Client: One loop arginine stands out on my target, integration host factor subunit alpha, because both CDR1 and CDR3 of my nanobody reach it.

The target sequence is: MAKTVTRADLVEALARRANMQRTDANRLLTRMLEMMQDALVDGDTVKLSRFGNFNVRAKRQRIGRNPKTGEEVPITPRRVVTFRPSQMMRDFVEKGGRGRAKS

The starting nanobody is: EVQLVESGGGLVQPGGSLRLSCAASGFTGGALASGWFRQAPGQEREFVAAILAVGSKTDYSDSAEGRFTISRDNAKNTVYLQMNSLKPEDTGVYFCARLYISSDLELQVVWGQGTQVTVSS

In silico complex, binder last:
């Protein structure tokens, strides 16, 4: 069964790997996530080298069509956040990690 | 291994200005964010300012906002902290930090050695 990795798990891992206090790790991660959110709200791309990119796509108002009547109706514009993994990330997932035997 | 070297600290009078630099070396990519922290003797290390590695979003502590400005020069792989209107309570060792993704896709933090800032008459 796949487990869920939480924000708390990430903080613990960061603190251990960077040899830092948990409170410092939590503050660093929280601030980074907040800055990423602010960038996305502004429509900016968040590029995380080696990991992937978060993009915001703003869809224009479109005209759809009622399939029964043929009548055109407006479709409300919306903003969508998408994530595109890096090639390195995709390769890692495909192989099952750093030391996992391939099949 | 990524290394960070701070410079620009020193002794300055109240109301003065200093510009701290944090130059990265050994870096091969993966930077996510950089920031400045400070620590006075006997105190916990406290957040001062942060900037995303890409884009222009920044964040400041309450004590830094309005007086300090974080910026970066990607060509020089350097992050700066311009400190204006310095006060004695700004005295401490200033550390830069960088959050990055290693070539093994591990989230990492590297710290500099720190640079002393002393605000005194």
């Amino acid at each position: 069964m796949a487990k869920t990795v939480t924000r708390a798990d990430l903080v613990e891992a960061l603190a251990r790997r960077a040899n830092m206090q948990r409170t410092d790790a939590n503050r660093l991660l929280t601030r980074m996530l907040e800055m990423m959110q602010d960038a996305l709200v502004d429509g900016d791309t968040v590029k995380l080298s080696r990991f992937g990119n978060f993009n915001v796509r703003a869809k224009r108002q479109r005209i759809g069509r009622n399939p029964k009547t043929g009548e055109e109706v407006p479709i409300t514009p919306r903003r969508v956040v998408t994530f595109r993994p890096s090639q390195m990330m995709r390769d890692f997932v495909e192989k099952g990690g750093r030391g996992r035997a391939k099949s | 291994e990524v290394q960070l070297v701070e410079s620009g600290g020193g002794l300055v009078q109240p109301g003065g200005s200093l510009r701290l630099s944090c130059a990265a070396s050994g870096f091969t990519g993966g930077a996510l964010a950089s920031g400045w922290f400070r620590q006075a003797p006997g105190q916990e290390r406290e957040f001062v300012a942060a900037i995303l590695a890409v884009g222009s979003k920044t964040d400041y502590s309450d004590s830094a906002e309005g007086r300090f400005t974080i910026s970066r020069d990607n060509a020089k792989n350097t992050v700066y902290l311009q400190m204006n209107s310095l006060k004695p309570e700004d005295t401490g060792v200033y550390f830069c930090a960088r959050l990055y993704i290693s070539s093994d896709l591990e989230l990492q933090v590297v710290w500099g050695q720190g640079t002393q800032v002393t605000v005194s008459s």

Consultant: That is R50 of this bacterial DNA-bending protein, numbering sequentially along each chain rather than by an antibody scheme. The site also includes hydrophobic helix residues and several charged ones. Every structure and binding effect we discuss is computed, and none is measured in a laboratory. Each variant is built on, and compared with, the best design so far, the incumbent.

Client: In the binder, G30 in CDR1 only grazes target S49 and R50, and V54 in CDR2 grazes target K47. Is predicted binding preserved, improved, or reduced following G30Q with V54D?

Consultant: Reduced. The variant has no reliably modelled pose, so there are no new contacts to explain the loss, and neither mutation can be blamed alone.

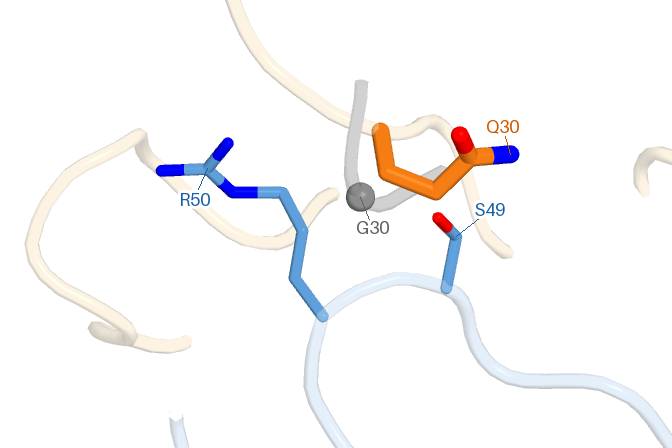
Binder G30Q near target S49 and R50, with the old side chain gray, the new one orange and target residues blue. Throughout, dashed lines are the polar contacts of just the one model drawn; the text counts only contacts that most of the models share.

Client: Binder L105 in CDR3 rests against target R50, M88, M89 and F92, with a backbone hydrogen bond to R98. Is the L105D variant expected to bind less or more avidly than the incumbent?

Consultant: Less avidly, and its placement is uncertain. A carboxylate probably pays too much for shedding water beside two methionines and a phenylalanine, even with arginines nearby.

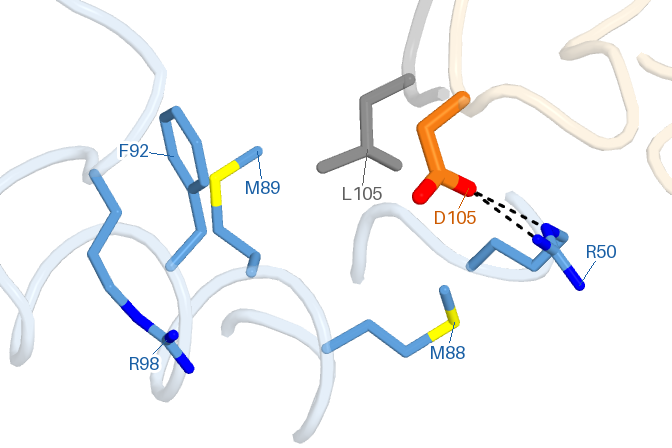
Binder L105D with target R50, M88, M89, F92 and R98.

Client: Does changing that same leucine to an aromatic residue, L105F, make this a weaker binder in the predictions?

Consultant: Not weaker; stronger, in fact, and L105F is carried forward. The phenylalanine keeps the same partners, although binder T28 loses its backbone hydrogen bond to target R50. The larger ring may cover the hydrophobic patch more fully.

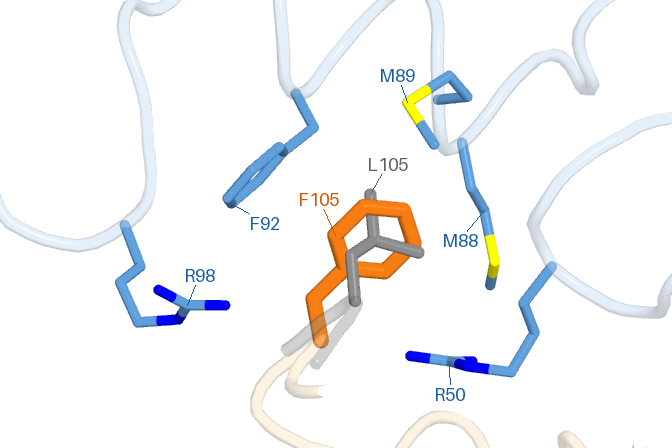
Binder L105F with target R50, M88, M89, F92 and R98.

Client: Binder A50 in CDR2 lies against target M35, while binder G30 still skims target S49 and R50. What happens to predicted binding following G30Q with A50R?

Consultant: It is greatly reduced, with no dependable pose. A long, charged arginine may not fit where a methyl group meets methionine, but this pair does not isolate its effect.

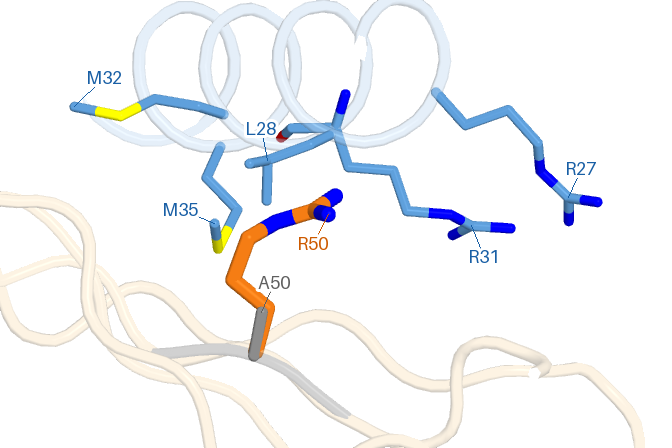
Binder A50R, laid onto the earlier design's pose, with target R27, L28, R31, M32 and M35.

Client: Binder I101 in CDR3 contacts target R50 and F51 and makes a backbone hydrogen bond to that arginine. Is the I101E variant modelled as binding less or more avidly?

Consultant: Far less avidly, and no trustworthy pose emerges. Glutamate might look like a partner for arginine, but the isoleucine probably supplies nonpolar packing against F51 that a charge cannot replace.

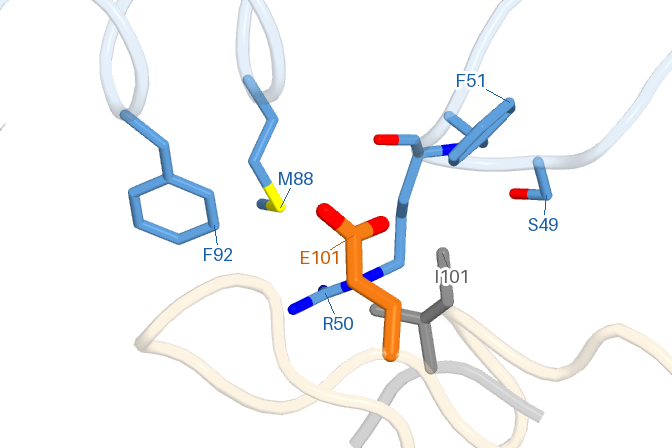
Binder I101E with target S49, R50, F51, M88 and F92.

Client: Binder K57 in CDR2 touches target D38 and A39 and forms a salt bridge with D42. Binder E106 in CDR3 pairs with target R17 and R98. I wonder whether K57R with E106Q weakens predicted binding.

Consultant: It strengthens it, and both mutations are kept. Binder R57 bridges to both target D42 and D44 and lies against M35 and A39, while Q106 touches target R17 but loses both salt bridges. Binder A33 and F37 gain contacts with target M32 and L28, respectively. Arginine's broad charged group plausibly suits the paired aspartates, though the credit cannot be divided between the mutations.

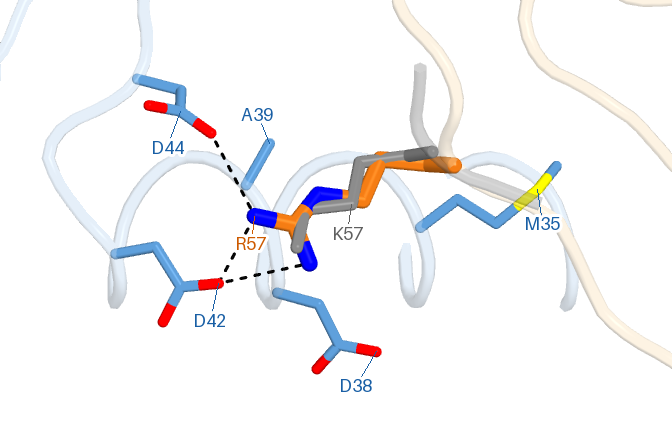
Binder K57R with target M35, D38, A39, D42 and D44.

Client: Binder F105 now sits against target R50, M88, M89 and F92. Is computed binding preserved, improved, or reduced following the reversion F105L?

Consultant: Reduced. Leucine reaches the same residues, and the variant even gains a hydrogen bond from binder T28 to target R50 and a contact from binder F47 to target R27. Those contacts do not explain the loss; perhaps the ring fits more snugly in this design.

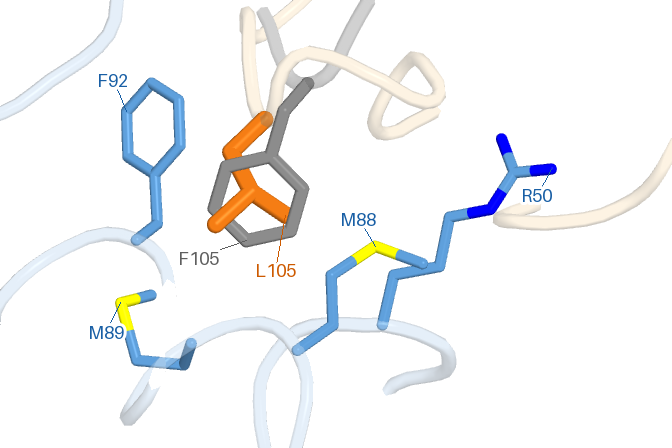
Binder F105L with target R50, M88, M89 and F92.

Client: With a larger ring facing those same target residues, is the F105W variant predicted to bind less or more avidly than the incumbent?

Consultant: Less avidly. Tryptophan keeps target M88, M89 and F92 but loses R50, suggesting that the patch limits the size or shape of the ring. Phenylalanine stays.

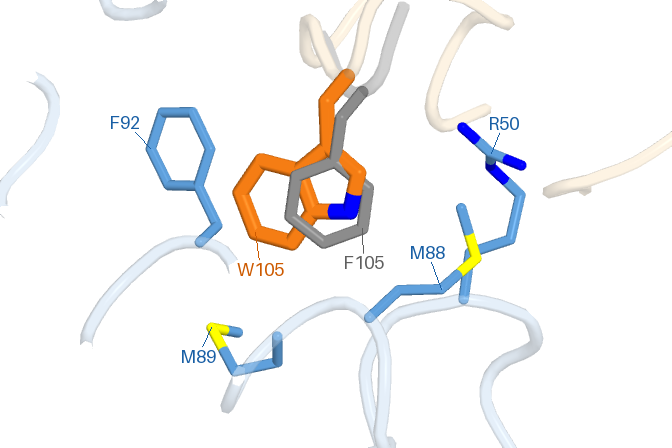
Binder F105W with target R50, M88, M89 and F92.

Client: Binder L52 in CDR2 meets target M35, and binder L99 in CDR3 meets target L14 and M32. Is L52I with L99H expected to make a weaker binder?

Consultant: Yes, a much weaker one, which cannot be placed with confidence. Polar histidine probably suits those hydrophobic helix residues poorly, although isoleucine's different branching could also contribute.

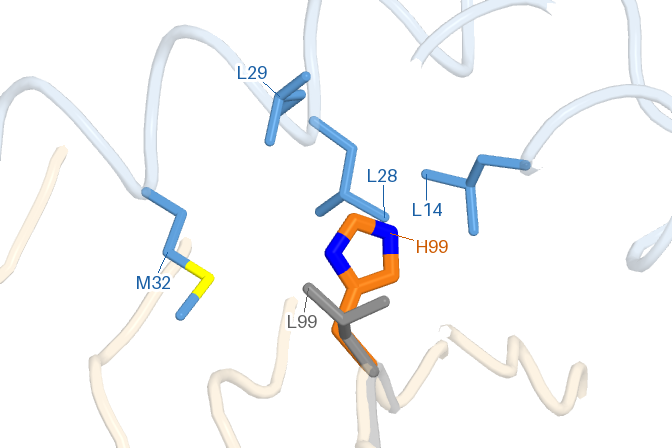
Binder L99H, laid onto the earlier design's pose, with target L14, L28, L29 and M32.

Client: Binder V109 in CDR3 nestles against target L14, A18 and L28. Is predicted binding preserved, improved, or reduced following V109A?

Consultant: Improved, so this variant becomes the incumbent. The alanine touches target M20 instead. Elsewhere, binder F37 gains contact with target R27, binder L99 reaches target L28, and binder R45 forms a salt bridge with target D24. Trimming the side chain may let the neighbouring surface settle against the helices.

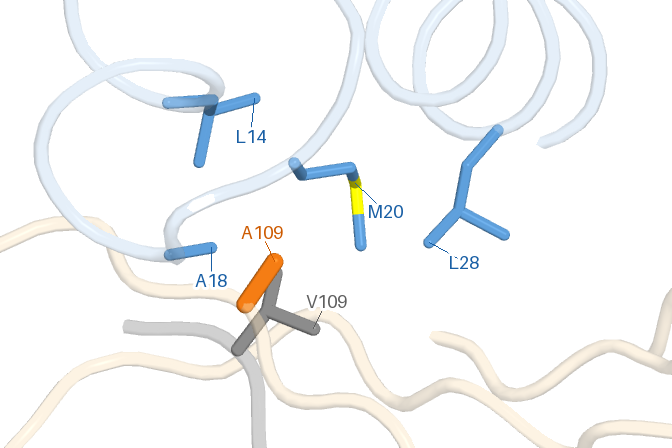
Binder V109A with target L14, A18, M20 and L28.

Client: Binder L99 now contacts target L14, L28, L29 and M32. Should we expect the L99P variant to bind less or more avidly?

Consultant: Less avidly, by prediction. Proline retains only target L28, and binder A109 loses target M20. At target R50, binder T28 and G29 gain hydrogen bonds while binder F27 and S102 lose their contacts. Proline likely lacks the reach to fill this hydrophobic space, and may also distort CDR3.

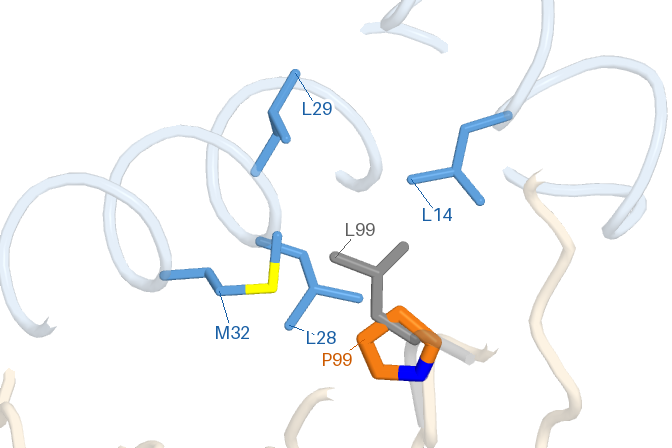
Binder L99P with target L14, L28, L29 and M32.

Client: Binder G35 in CDR1 hardly reaches target L28. Might you tell me whether G35Y weakens modelled binding?

Consultant: It strengthens it, in fact, and G35Y is retained. The tyrosine lies against target L28 and hydrogen-bonds to its backbone. Binder W111 also gains contact with L28, and binder G29 gains a backbone hydrogen bond to target R50. In exchange, binder F27, D59 and L99 lose packing against target R50, R31 and L28, respectively. The ring probably fills space that glycine leaves empty, with its hydroxyl providing an anchor.

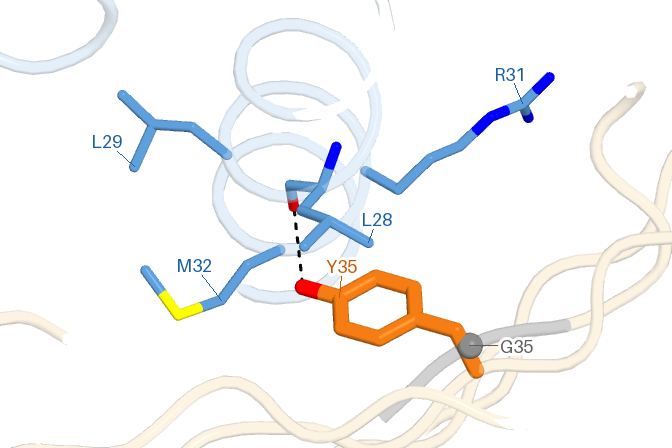
Binder G35Y with target L28, L29, R31 and M32.

Client: Binder G29 in CDR1 has that backbone hydrogen bond to target R50. Is predicted binding preserved, improved, or reduced following G29S?

Consultant: Roughly preserved, and the incumbent stays. Serine makes a backbone hydrogen bond to target S49 instead, apparently an even trade along the same loop.

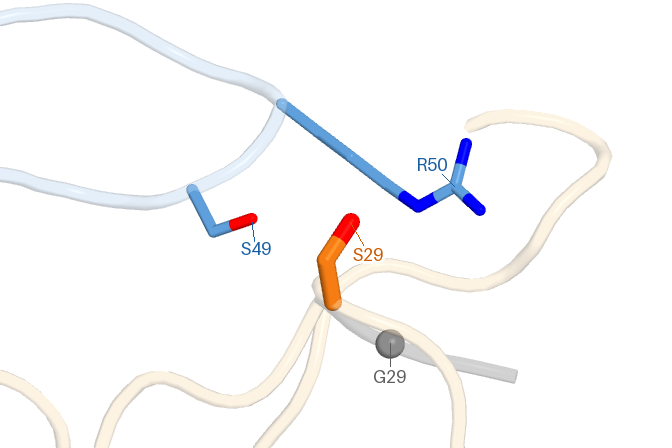
Binder G29S with target S49 and R50.

Client: In this incumbent, binder F105 touches target M88, M89 and F92. Is the F105L variant predicted to bind less or more avidly here?

Consultant: About equally avidly, so phenylalanine remains. Leucine contacts target R50, M88 and F92, and binder T28 gains a hydrogen bond to R50. The contacts do not clearly explain why this differs from the earlier reversion, but the ring's advantage seems to depend on the rest of the interface.

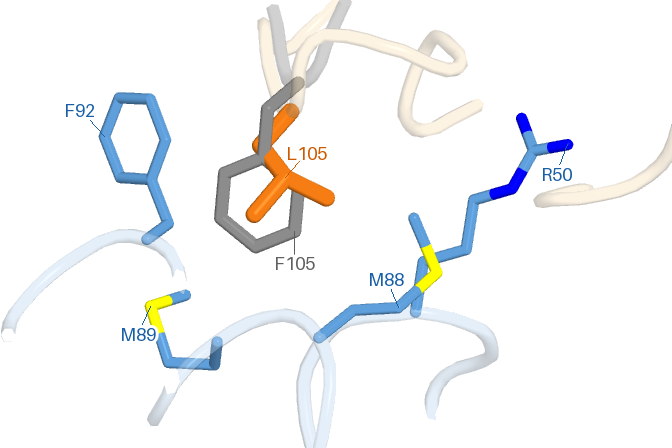
Binder F105L with target R50, M88, M89 and F92.

Client: Binder V54 now leans on target K47. Does V54A make this a weaker binder in the predictions?

Consultant: Not weaker, just about equivalent, and it is not adopted. Alanine scarcely reaches K47. Binder F27 and S103 gain contacts with target R50 as G29 loses its bond there, and binder Q108 hydrogen-bonds to the backbone of target A18. The valine contact may be worth little, or these shifts may offset its loss.

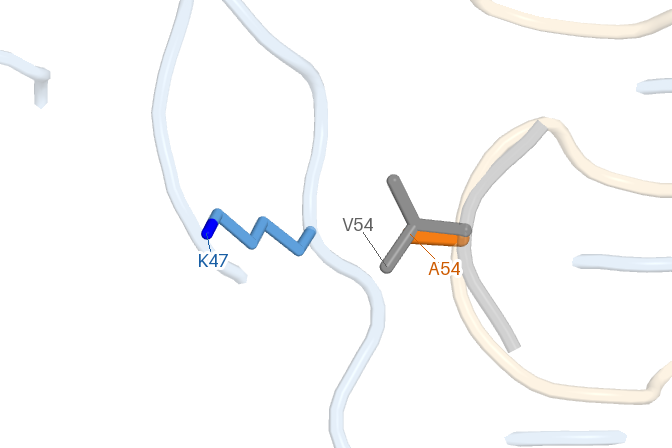
Binder V54A with target K47.

Client: Binder T58 in CDR2 only brushes target M35. Is computed binding preserved, improved, or reduced following T58W?

Consultant: Essentially preserved, leaving the incumbent in place. Tryptophan also only brushes M35, and the salt bridge between binder R45 and target D24 disappears. The added bulk apparently finds little target surface to cover.

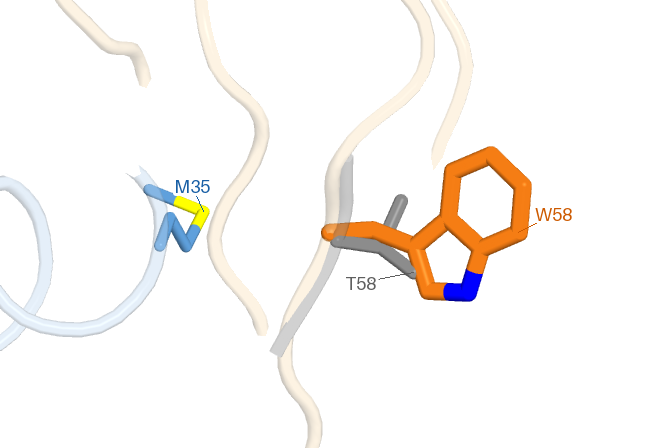
Binder T58W with target M35.

Client: Which design comes out best overall?

Consultant: The one carrying G35Y, K57R, L105F, E106Q and V109A. It is predicted to bind far better than the starting nanobody, and its interface is modelled with confidence.

Its sequence is: EVQLVESGGGLVQPGGSLRLSCAASGFTGGALASYWFRQAPGQEREFVAAILAVGSRTDYSDSAEGRFTISRDNAKNTVYLQMNSLKPEDTGVYFCARLYISSDFQLQAVWGQGTQVTVSS

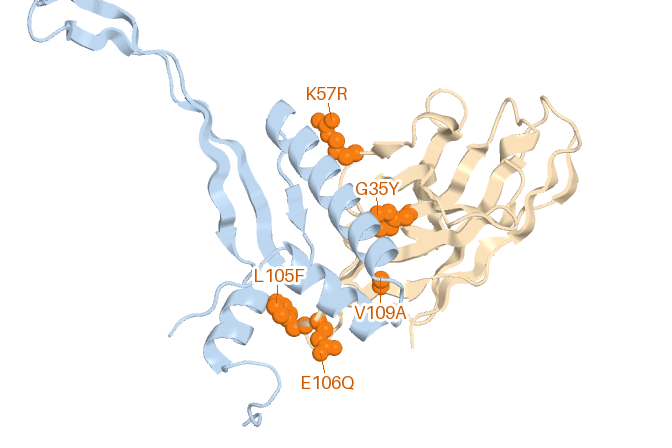
The whole final complex, with the target pale blue, the binder pale orange and side chains that differ from the start as orange spheres.

Client: What does this target want from a binder?

Consultant: The predictions favor a hydrophobic centre with well-fitted side chains. On the binder, that means leucine at 99 against target L14 and M32, isoleucine at 101 against target R50 and F51, and tyrosine at 35 both packing and hydrogen-bonding at target L28. Binder position 105 suits phenylalanine against target M88, M89 and F92, with leucine matching it only in the final background. At binder 109, the smaller alanine is preferred to valine.

Around that centre, the favored design makes backbone hydrogen bonds to target R50, covers target M35 with binder A50 and L52, and pairs binder R45, R57 and D59 with opposite charges. Arginine at 57 and glutamine at 106 are supported only as a pair, while the single mutations at binder 29, 54 and 58 make little predicted difference.

The predictions argue against acidic residues at binder 101 or 105, tryptophan at 105 and proline at 99. They also disfavor L52I with L99H, and G30Q with either A50R or V54D, without showing which mutation in each pair is responsible.